Fitting a minibinder to a helical patch on a DUF982 protein

The problem at this site is how to cover a greasy surface with a charged border. The target, a DUF982 domain-containing protein from Agaricicola taiwanensis, presents leucine, isoleucine, valine and alanine on its helices, edged by acidic residues, a histidine and a lysine. Burying the hydrocarbon pays, but stripping water from the polar neighbors costs energy unless they find partners.

Target sequence: MDTKPFRDVTLQTRQIGRYLVIADTVRALRFLTDEWPGEQTDERQAAELICREVLEGKEPPELARLALVHAAKASGVFIADDPRPRR

Starting binder, 83 residues: SERERIERENEEFLRRAIRKAFRMLQDGADPEDFRRFARETGEEVARRKPGMSRRAKLLATFFPGLVMLVEEAIEERERRARQ

Here is the predicted structure of the unmutated complex.
């Protein structure tokens, strides 16, 4: 299955102090549907719709990424879209 | 029906707007051109929103967020180009 990869997004999980790095549309959709730590919002629902359309090949994968980032920012679960770890 | 036709027309407008915003980011559009597009298109999306299906209204909710993210990406690209 083509997972429709995109540039990394770092998000807060339901577990405080635990972060998730999402880099493809299959993982984005699972997070939005099964692991979402925020409230049900129209932004989350829009991101789900867009992810499904990306997996169907109707939209580019970067659009799923942007929709995920938007939903995450609207719900206060967004951390960063390009945090390079210090080392 | 006429309602269904209007809903299809408004959804098609919105999807073209989303794809154009994304294309302008990919093509490195001038920031002022993008701001003008975003303002004019955002006003038109708002005018058409009452005549959208439930699904299209969800996409319309995403459009202002998409605009903001594209503006951030354009600004970052310009900042990097000056370094």
């Amino acid at each position: 299955m083509d997972t429709k990869p995109f540039r990394d997004v770092t998000l807060q999980t339901r577990q405080i102090g635990r972060y998730l790095v999402i880099a493809d549309t299959v993982r984005a959709l699972r997070f939005l549907t099964d692991e979402w730590p925020g409230e049900q919002t129209d932004e989350r629902q829009a991101a789900e719709l867009i992810c499904r359309e990306v997996l169907e090949g109707k939209e580019p994968p970067e659009l799923a990424r942007l929709a995920l980032v938007h939903a995450a920012k609207a719900s206060g679960v967004f951390i960063a879209d390009d945090p390079r770890p210090r080392r | 029906s006429e309602r269904e036709r209007i809903e299809r027309e408004n959804e098609e407008f919105l999807r073209r707007a989303i794809r154009k915003a994304f294309r302008m980011l990919q093509d490195g559009a001038d920031p002022e051109d993008f701001r003008r597009f975003a303002r004019e298109t955002g006003e038109e999306v708002a005018r058409r929103k009452p005549g959208m299906s439930r699904r299209a209204k969800l996409l319309a909710t995403f459009f202002p967020g998409l605009v903001m993210l594209v503006e951030e990406a354009i600004e970052e690209r310009e900042r990097r180009a000056r370094q």

The binder meets this patch with helices 1 and 3. Every structure here, and every gain, loss or tie, is a computational estimate rather than a measurement. Each round mutates the current lead, initially the starting binder, and is compared with it.

Round 1 combines F62R and L69A on helix 3. Binder F62 lies against target I50, L63, L66, A67 and H70, while binder L69 covers target L66, V69, H70 and K73. The variant's predicted hold on the target is far looser, and no reliable pose emerges. Putting charge on a greasy surface and shrinking a leucine could each be responsible.

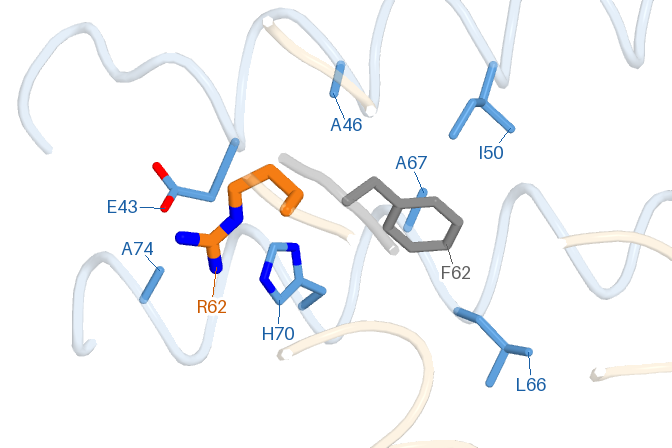
F62R overlaid on the earlier design's pose, with the old side chain gray, the new one orange, and target residues including I50, L66 and H70 blue. In every panel, a dashed line is a polar contact in that particular model; only those that persist from model to model count as bonds in the text.

Round 2 makes R19Y, F62A and L69F, replacing helix 1's R19, which forms a salt bridge with target E59, along with the same two hydrophobic residues. Computed binding is much weaker, again without a dependable pose. Alanine would leave much of the phenylalanine's space empty, but its effect cannot be separated from the others.

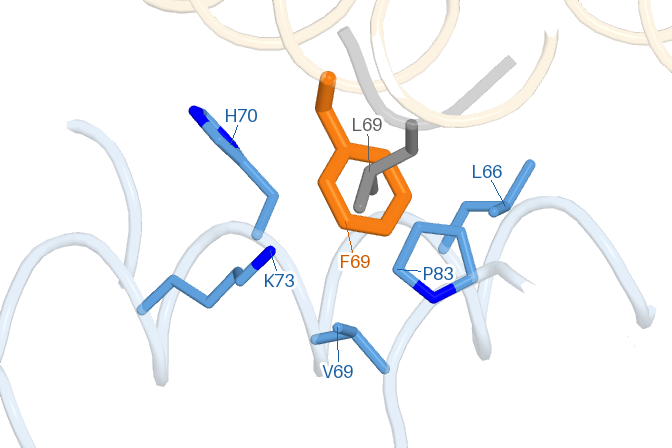
L69F with target L66, V69, H70 and K73.

Round 3 tries F62Y alone, adding a hydroxyl to the ring that sits among target I50, L63 and A67. When it is introduced, predicted binding is weakened. The tyrosine hydrogen bonds to the backbone of target A67 but loses target L63, and binder E11 ends up near the like-charged target E53. The new bond apparently does not repay the disturbed fit.

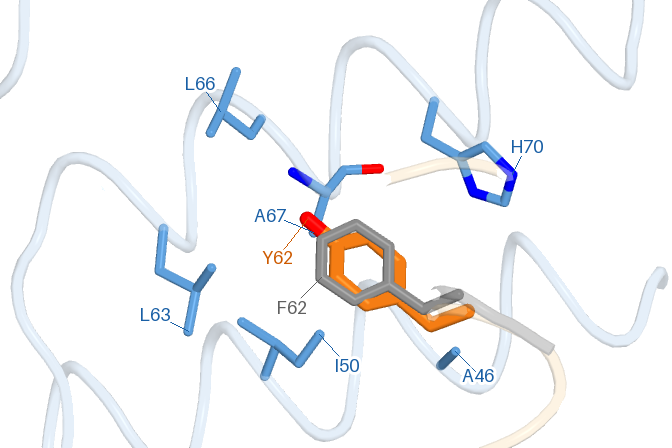
F62Y with target I50, L63, L66, A67 and H70.

Round 4 pairs R19D, at the salt bridge to target E59, with T61G, at a helix 3 threonine resting on target E43. Against the current lead, the computed result is a tie, and neither is kept. The aspartate puts negative charge near target E59 and the glycine makes no lasting contact, while binder F22 picks up target L63. The original salt bridge seems dispensable.

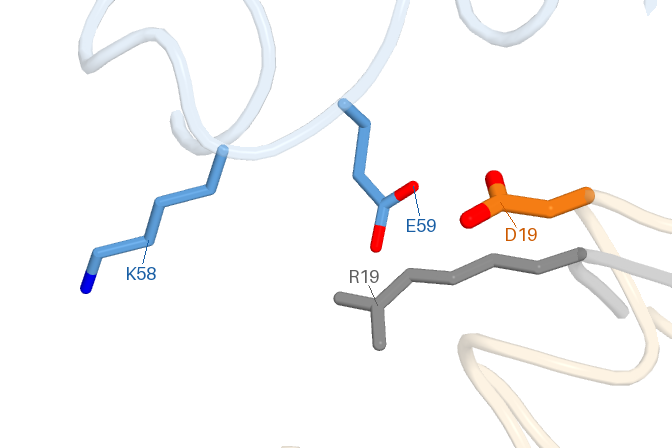
R19D with target K58 and E59.

Round 5 brings I18V, T61Q and L69N. Binder I18 touches target L63, T61 touches target E43, and L69 spans target L66 through K73. Introducing them is expected to lower binding sharply. The complex has no trustworthy pose, so lost hydrophobic coverage is only a plausible explanation.

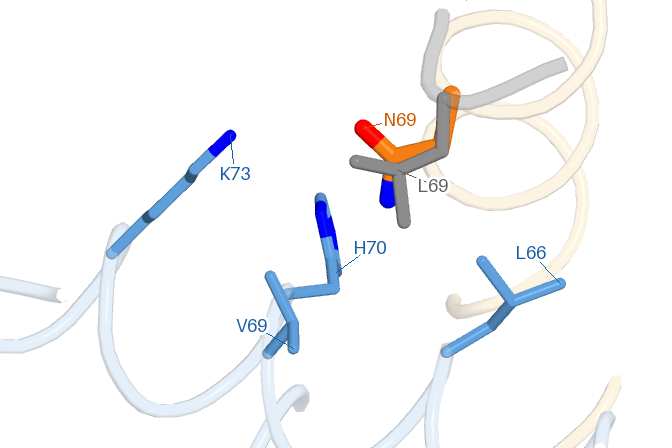
L69N with target L66, V69, H70 and K73.

Round 6 tests R19H by itself, again replacing the arginine paired with target E59. Per the model, this probably boosts affinity. The histidine both hydrogen bonds to E59 and packs against it. A compact ring may fit here better than a long, flexible arginine, and since aspartate was tolerated earlier, charge pairing looks secondary. R19H joins the current lead.

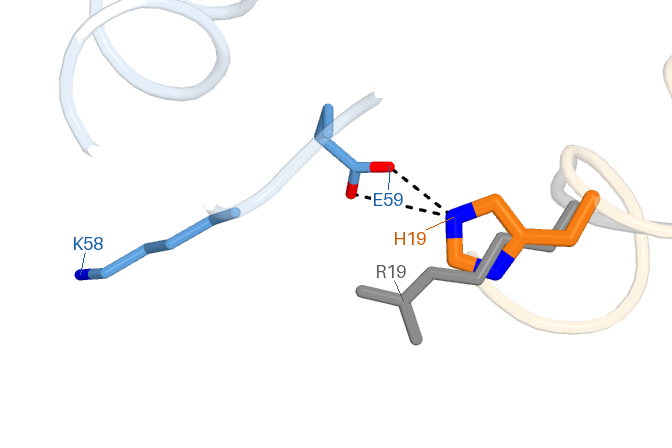
R19H with target K58 and E59.

Round 7 combines F62S, at the phenylalanine in the hydrophobic patch, with E72A, at the helix 3 glutamate that pairs with target K73. The modelled grip is far looser, with no credible pose. Serine cannot supply the ring's nonpolar surface, although losing the salt bridge may also count.

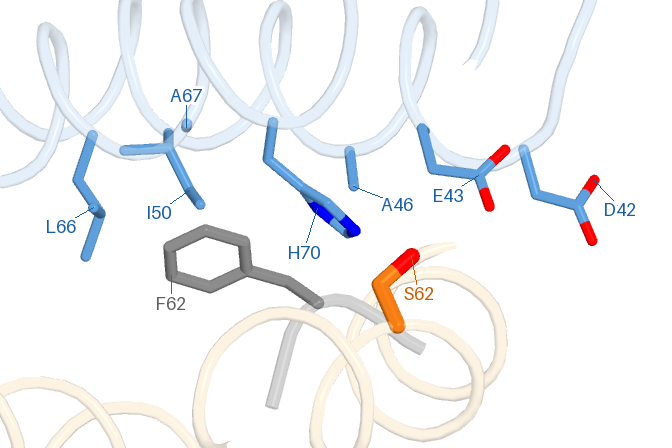
F62S with target residues including I50, L66, A67 and H70.

Round 8 makes L25M on helix 1 and V70T on helix 3, where neither original residue has a steady contact with the target. Predicted binding is stronger. The methionine reaches target L66, while the threonine stays out of contact. Extending the hydrophobic interface is the likelier explanation, but the pair is never split. Both are carried forward.

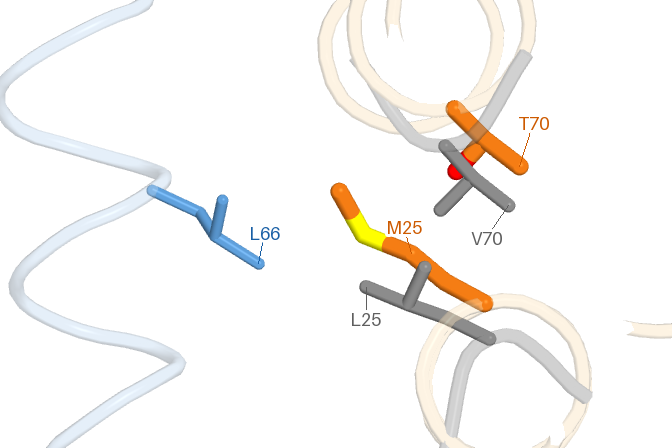
L25M and V70T, with target L66.

Round 9 introduces F22V, replacing the helix 1 ring that rests on target P60, E62, L63 and L66. Binding is greatly weakened in the prediction. Valine only grazes the two target leucines, and new contacts nearby, including binder M25 on target E62, do not compensate. This position seems to need the reach and breadth of a large side chain.

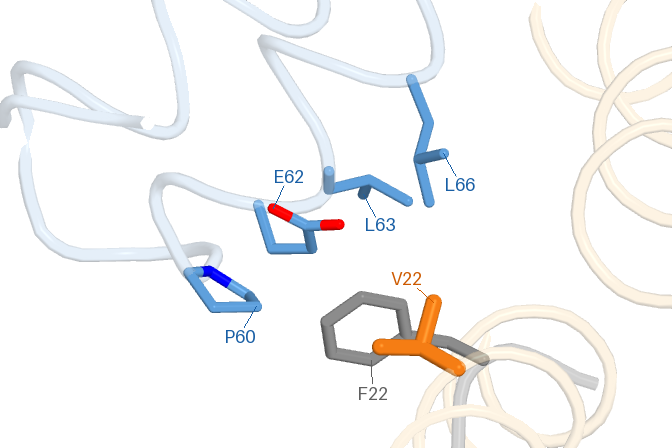
F22V with target P60, E62, L63 and L66.

Round 10 tries G65N at a helix 3 glycine that just brushes target H70. The computed comparison favors the current lead by a wide margin. Asparagine packs against H70 and hydrogen bonds to it, but binder L69 loses target V69 and K73, and binder E72 loses its salt bridge. The added side chain probably props this end of the helix away from the target.

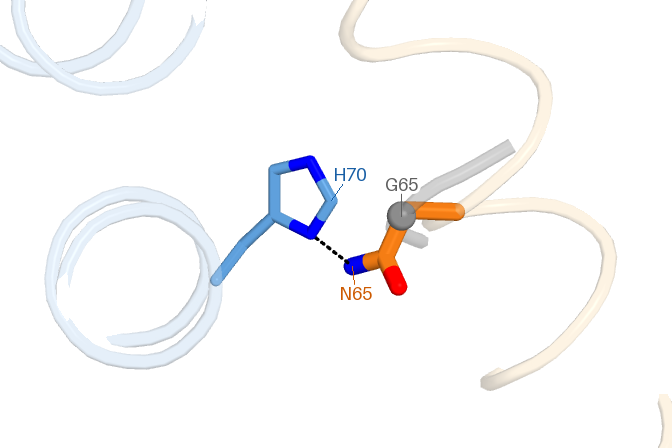
G65N with target H70.

Round 11 makes R80E near the end of helix 3, where the arginine barely reaches target P83. This is expected to leave binding intact. The glutamate has no persistent contact, suggesting that the position is too peripheral for its charge to matter much. The mutation is not kept.

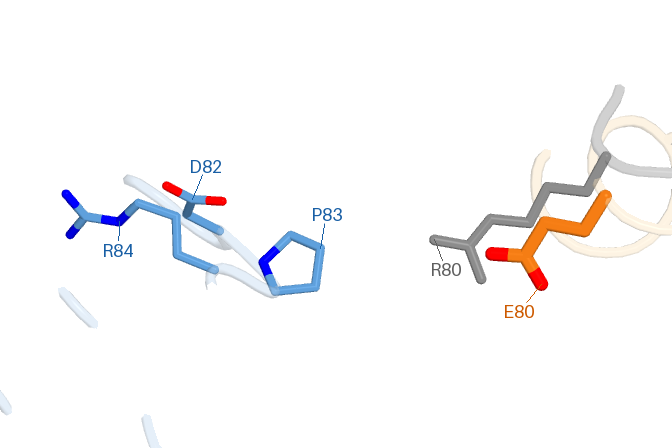
R80E with target D82, P83 and R84.

Round 12 combines R15L, R55Y and P64K. Binder R15 on helix 1 forms salt bridges with target E53 and E59. On helix 3, R55 pairs with target E53 and leans on target L49, while P64 has no steady contact. Per the model, the combination probably raises affinity, and all three enter the current lead.

The salt bridges are gone: the leucine only skims target E59, the tyrosine keeps target L49, and the lysine makes no lasting contact. Binder L58 gains target L49 and T61 gains target D42 and A46, though L58 loses target D42 and L59 loses target I50. Removing a proline may let helix 3 settle better, but no single mutation can take the credit.

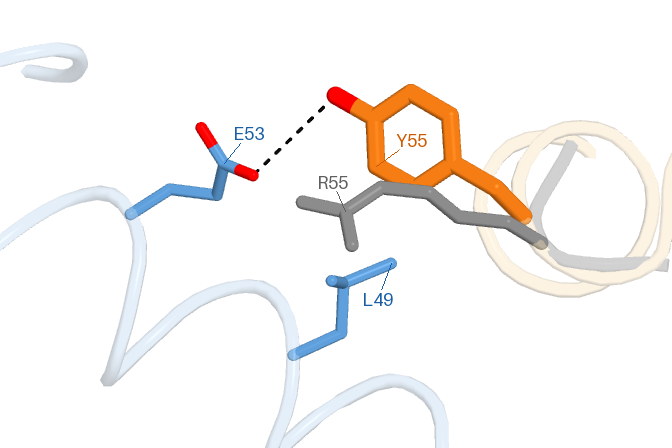
R55Y with target L49 and E53.

Round 13 pairs F22I and L69Q, replacing the ring over target P60, E62, L63 and L66 and the leucine over target L66, V69, H70 and K73. The predicted hold is looser. Isoleucine retains only target L63. Glutamine keeps target V69 and hydrogen bonds to the backbone of target L66, but binder M25 and L66 both lose that target leucine. Once more, a hydrogen bond seems poor compensation for lost packing.

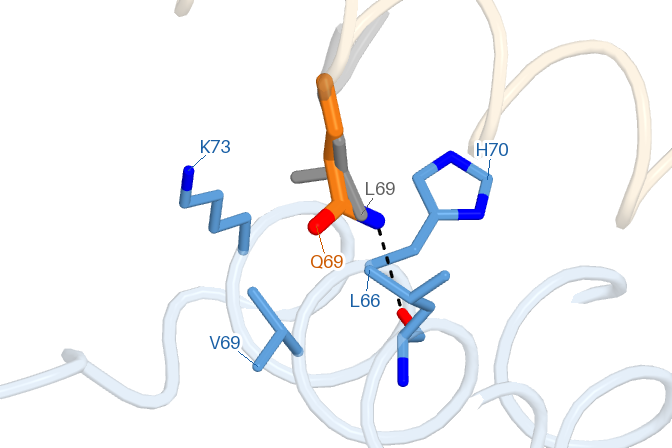
L69Q with target L66, V69, H70 and K73.

Round 14 makes Y55R, T61I and F62L. Binder Y55 touches target L49, T61 touches target D42, E43 and A46, and F62 now touches target I50, L63 and A67. Computed binding is about the same, so the current lead stays. Arginine restores the salt bridge to target E53, while isoleucine and leucine keep their predecessors' contacts. Position 62 may therefore need well-shaped hydrophobic bulk more than aromaticity, at least in this combination.

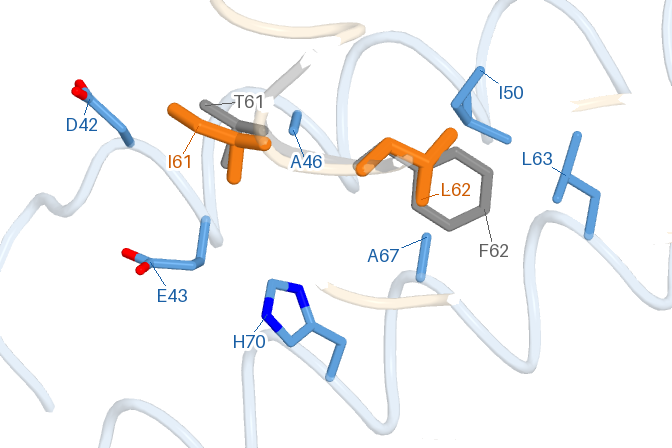
F62L and T61I with target residues including E43, A46, I50, L63 and A67.

Round 15 tries F22P, L58F and F62M, changing both interface phenylalanines and the helix 3 leucine that lies on target Q45, A46 and L49. With these introduced, modelled binding is badly weakened and no convincing pose remains. Proline would remove the ring and could distort helix 1, so little can be concluded about the other two mutations.

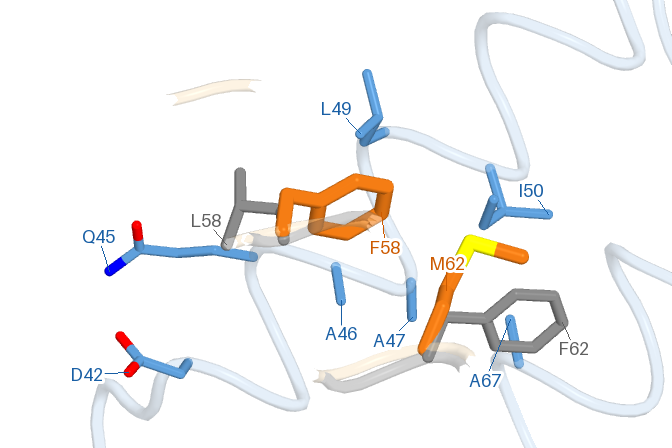
F62M and L58F overlaid on the earlier design's pose, with target residues including Q45, A46, L49 and I50.

Round 16 combines R54W, L59F and F62I on helix 3. Binder R54 hydrogen bonds to target Q45, L59 lightly touches target L49 and I50, and F62 sits on target I50, L63 and A67. The prediction strongly favors the current lead. Tryptophan loses the hydrogen bond, and the new phenylalanine packs on target L49. Isoleucine contacts target A46 and I50 but misses L63 and A67, which leucine reached. Shape may matter as much as greasiness, though the blame cannot be divided.

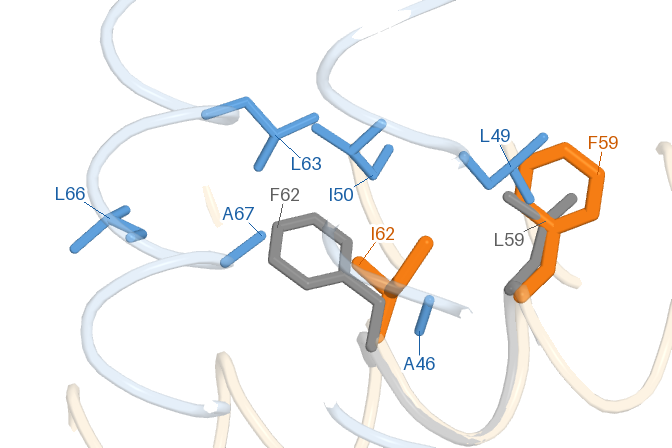
F62I and L59F with target A46, L49, I50, L63 and A67.

Round 17 makes L15N and G65N, at residues that only brush target E59 and H70 respectively. Introducing the pair is predicted to lower binding steeply. Position 15 remains marginal, while the asparagine at 65 again hydrogen bonds to target H70 and binder L69 again loses target V69. The repetition supports the idea that position 65 has little room.

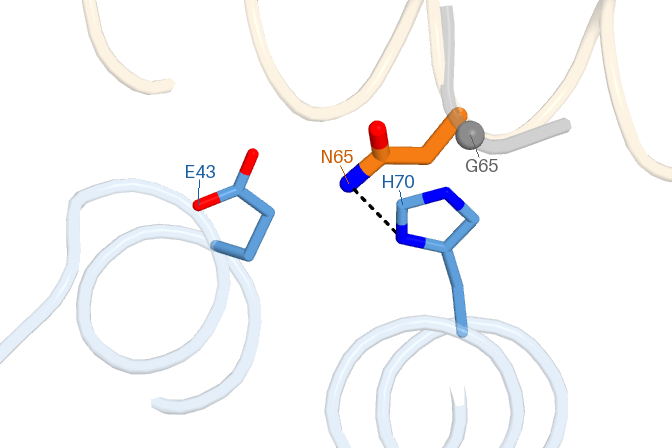
G65N with target E43 and H70.

Round 18 tests L58N, replacing the leucine on target Q45, A46 and L49 with a polar residue of similar size. Per the model, affinity probably does not change, and the mutation is not kept. Asparagine still packs on target A46 and L49, suggesting that fit matters more here than strict hydrophobicity.

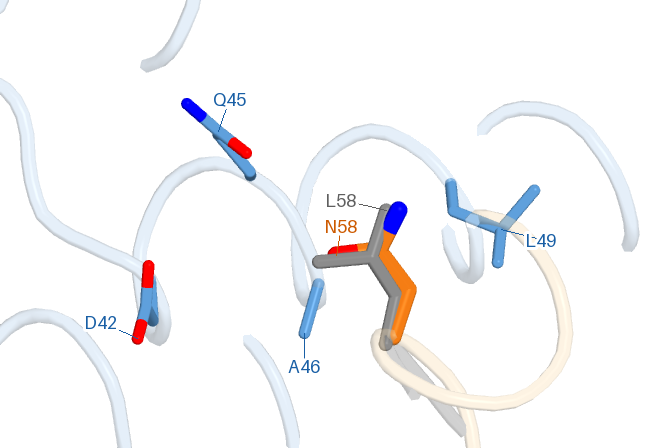
L58N with target D42, Q45, A46 and L49.

Round 19 tries L58K at the same leucine, over target Q45, A46 and L49. The variant's computed hold is far looser. Lysine hydrogen bonds to target Q45 but abandons A46 and L49. Binder T61 also loses target A46, and binder L69 loses target L66 and V69. Unlike asparagine, the long, charged side chain appears to unsettle packing along helix 3.

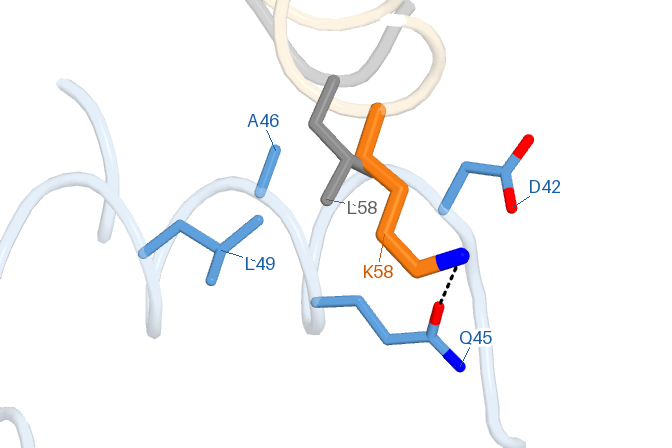
L58K with target D42, Q45, A46 and L49.

The best design overall is the one from round 12, carrying R15L, R19H, L25M, R55Y, P64K and V70T. It has a confidently modelled interface and is predicted to bind far better than the starting binder.

Final binder: SERERIERENEEFLLRAIHKAFRMMQDGADPEDFRRFARETGEEVARRKPGMSRYAKLLATFFKGLVMLTEEAIEERERRARQ

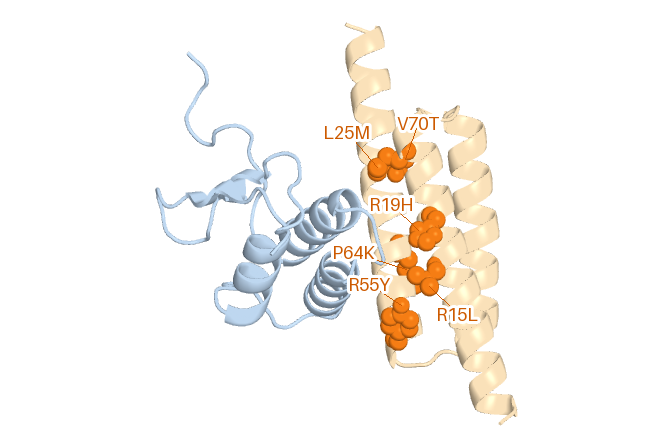
The final complex, with the target pale blue, the binder pale orange, and side chains that differ from the start as orange spheres.

For this target, the predictions favor continuous hydrophobic coverage. On binder helix 1, that means a broad ring at 22 over target P60, E62, L63 and L66, with methionine at 25 extending the patch. On helix 3, position 62 wants phenylalanine, or possibly leucine, against target I50, L63 and A67. Leucine at 69 covers target L66, V69, H70 and K73, helped by binder L66 and M68, although its replacements were only tested in combinations. Position 58 suits a compact, uncharged side chain on target A46 and L49, and 65 is best left as glycine.

Around the border, the predictions favor histidine at 19 against target E59. The best design also retains binder R54 with target Q45 and binder E72 with target K73, while the arginine salt bridges to target E53 and E59 look optional. Avoid shrinking 22, making 62 small or polar, and putting lysine at 58 or asparagine at 65. Above all, be wary of a new hydrogen bond that comes at the expense of the surrounding packing.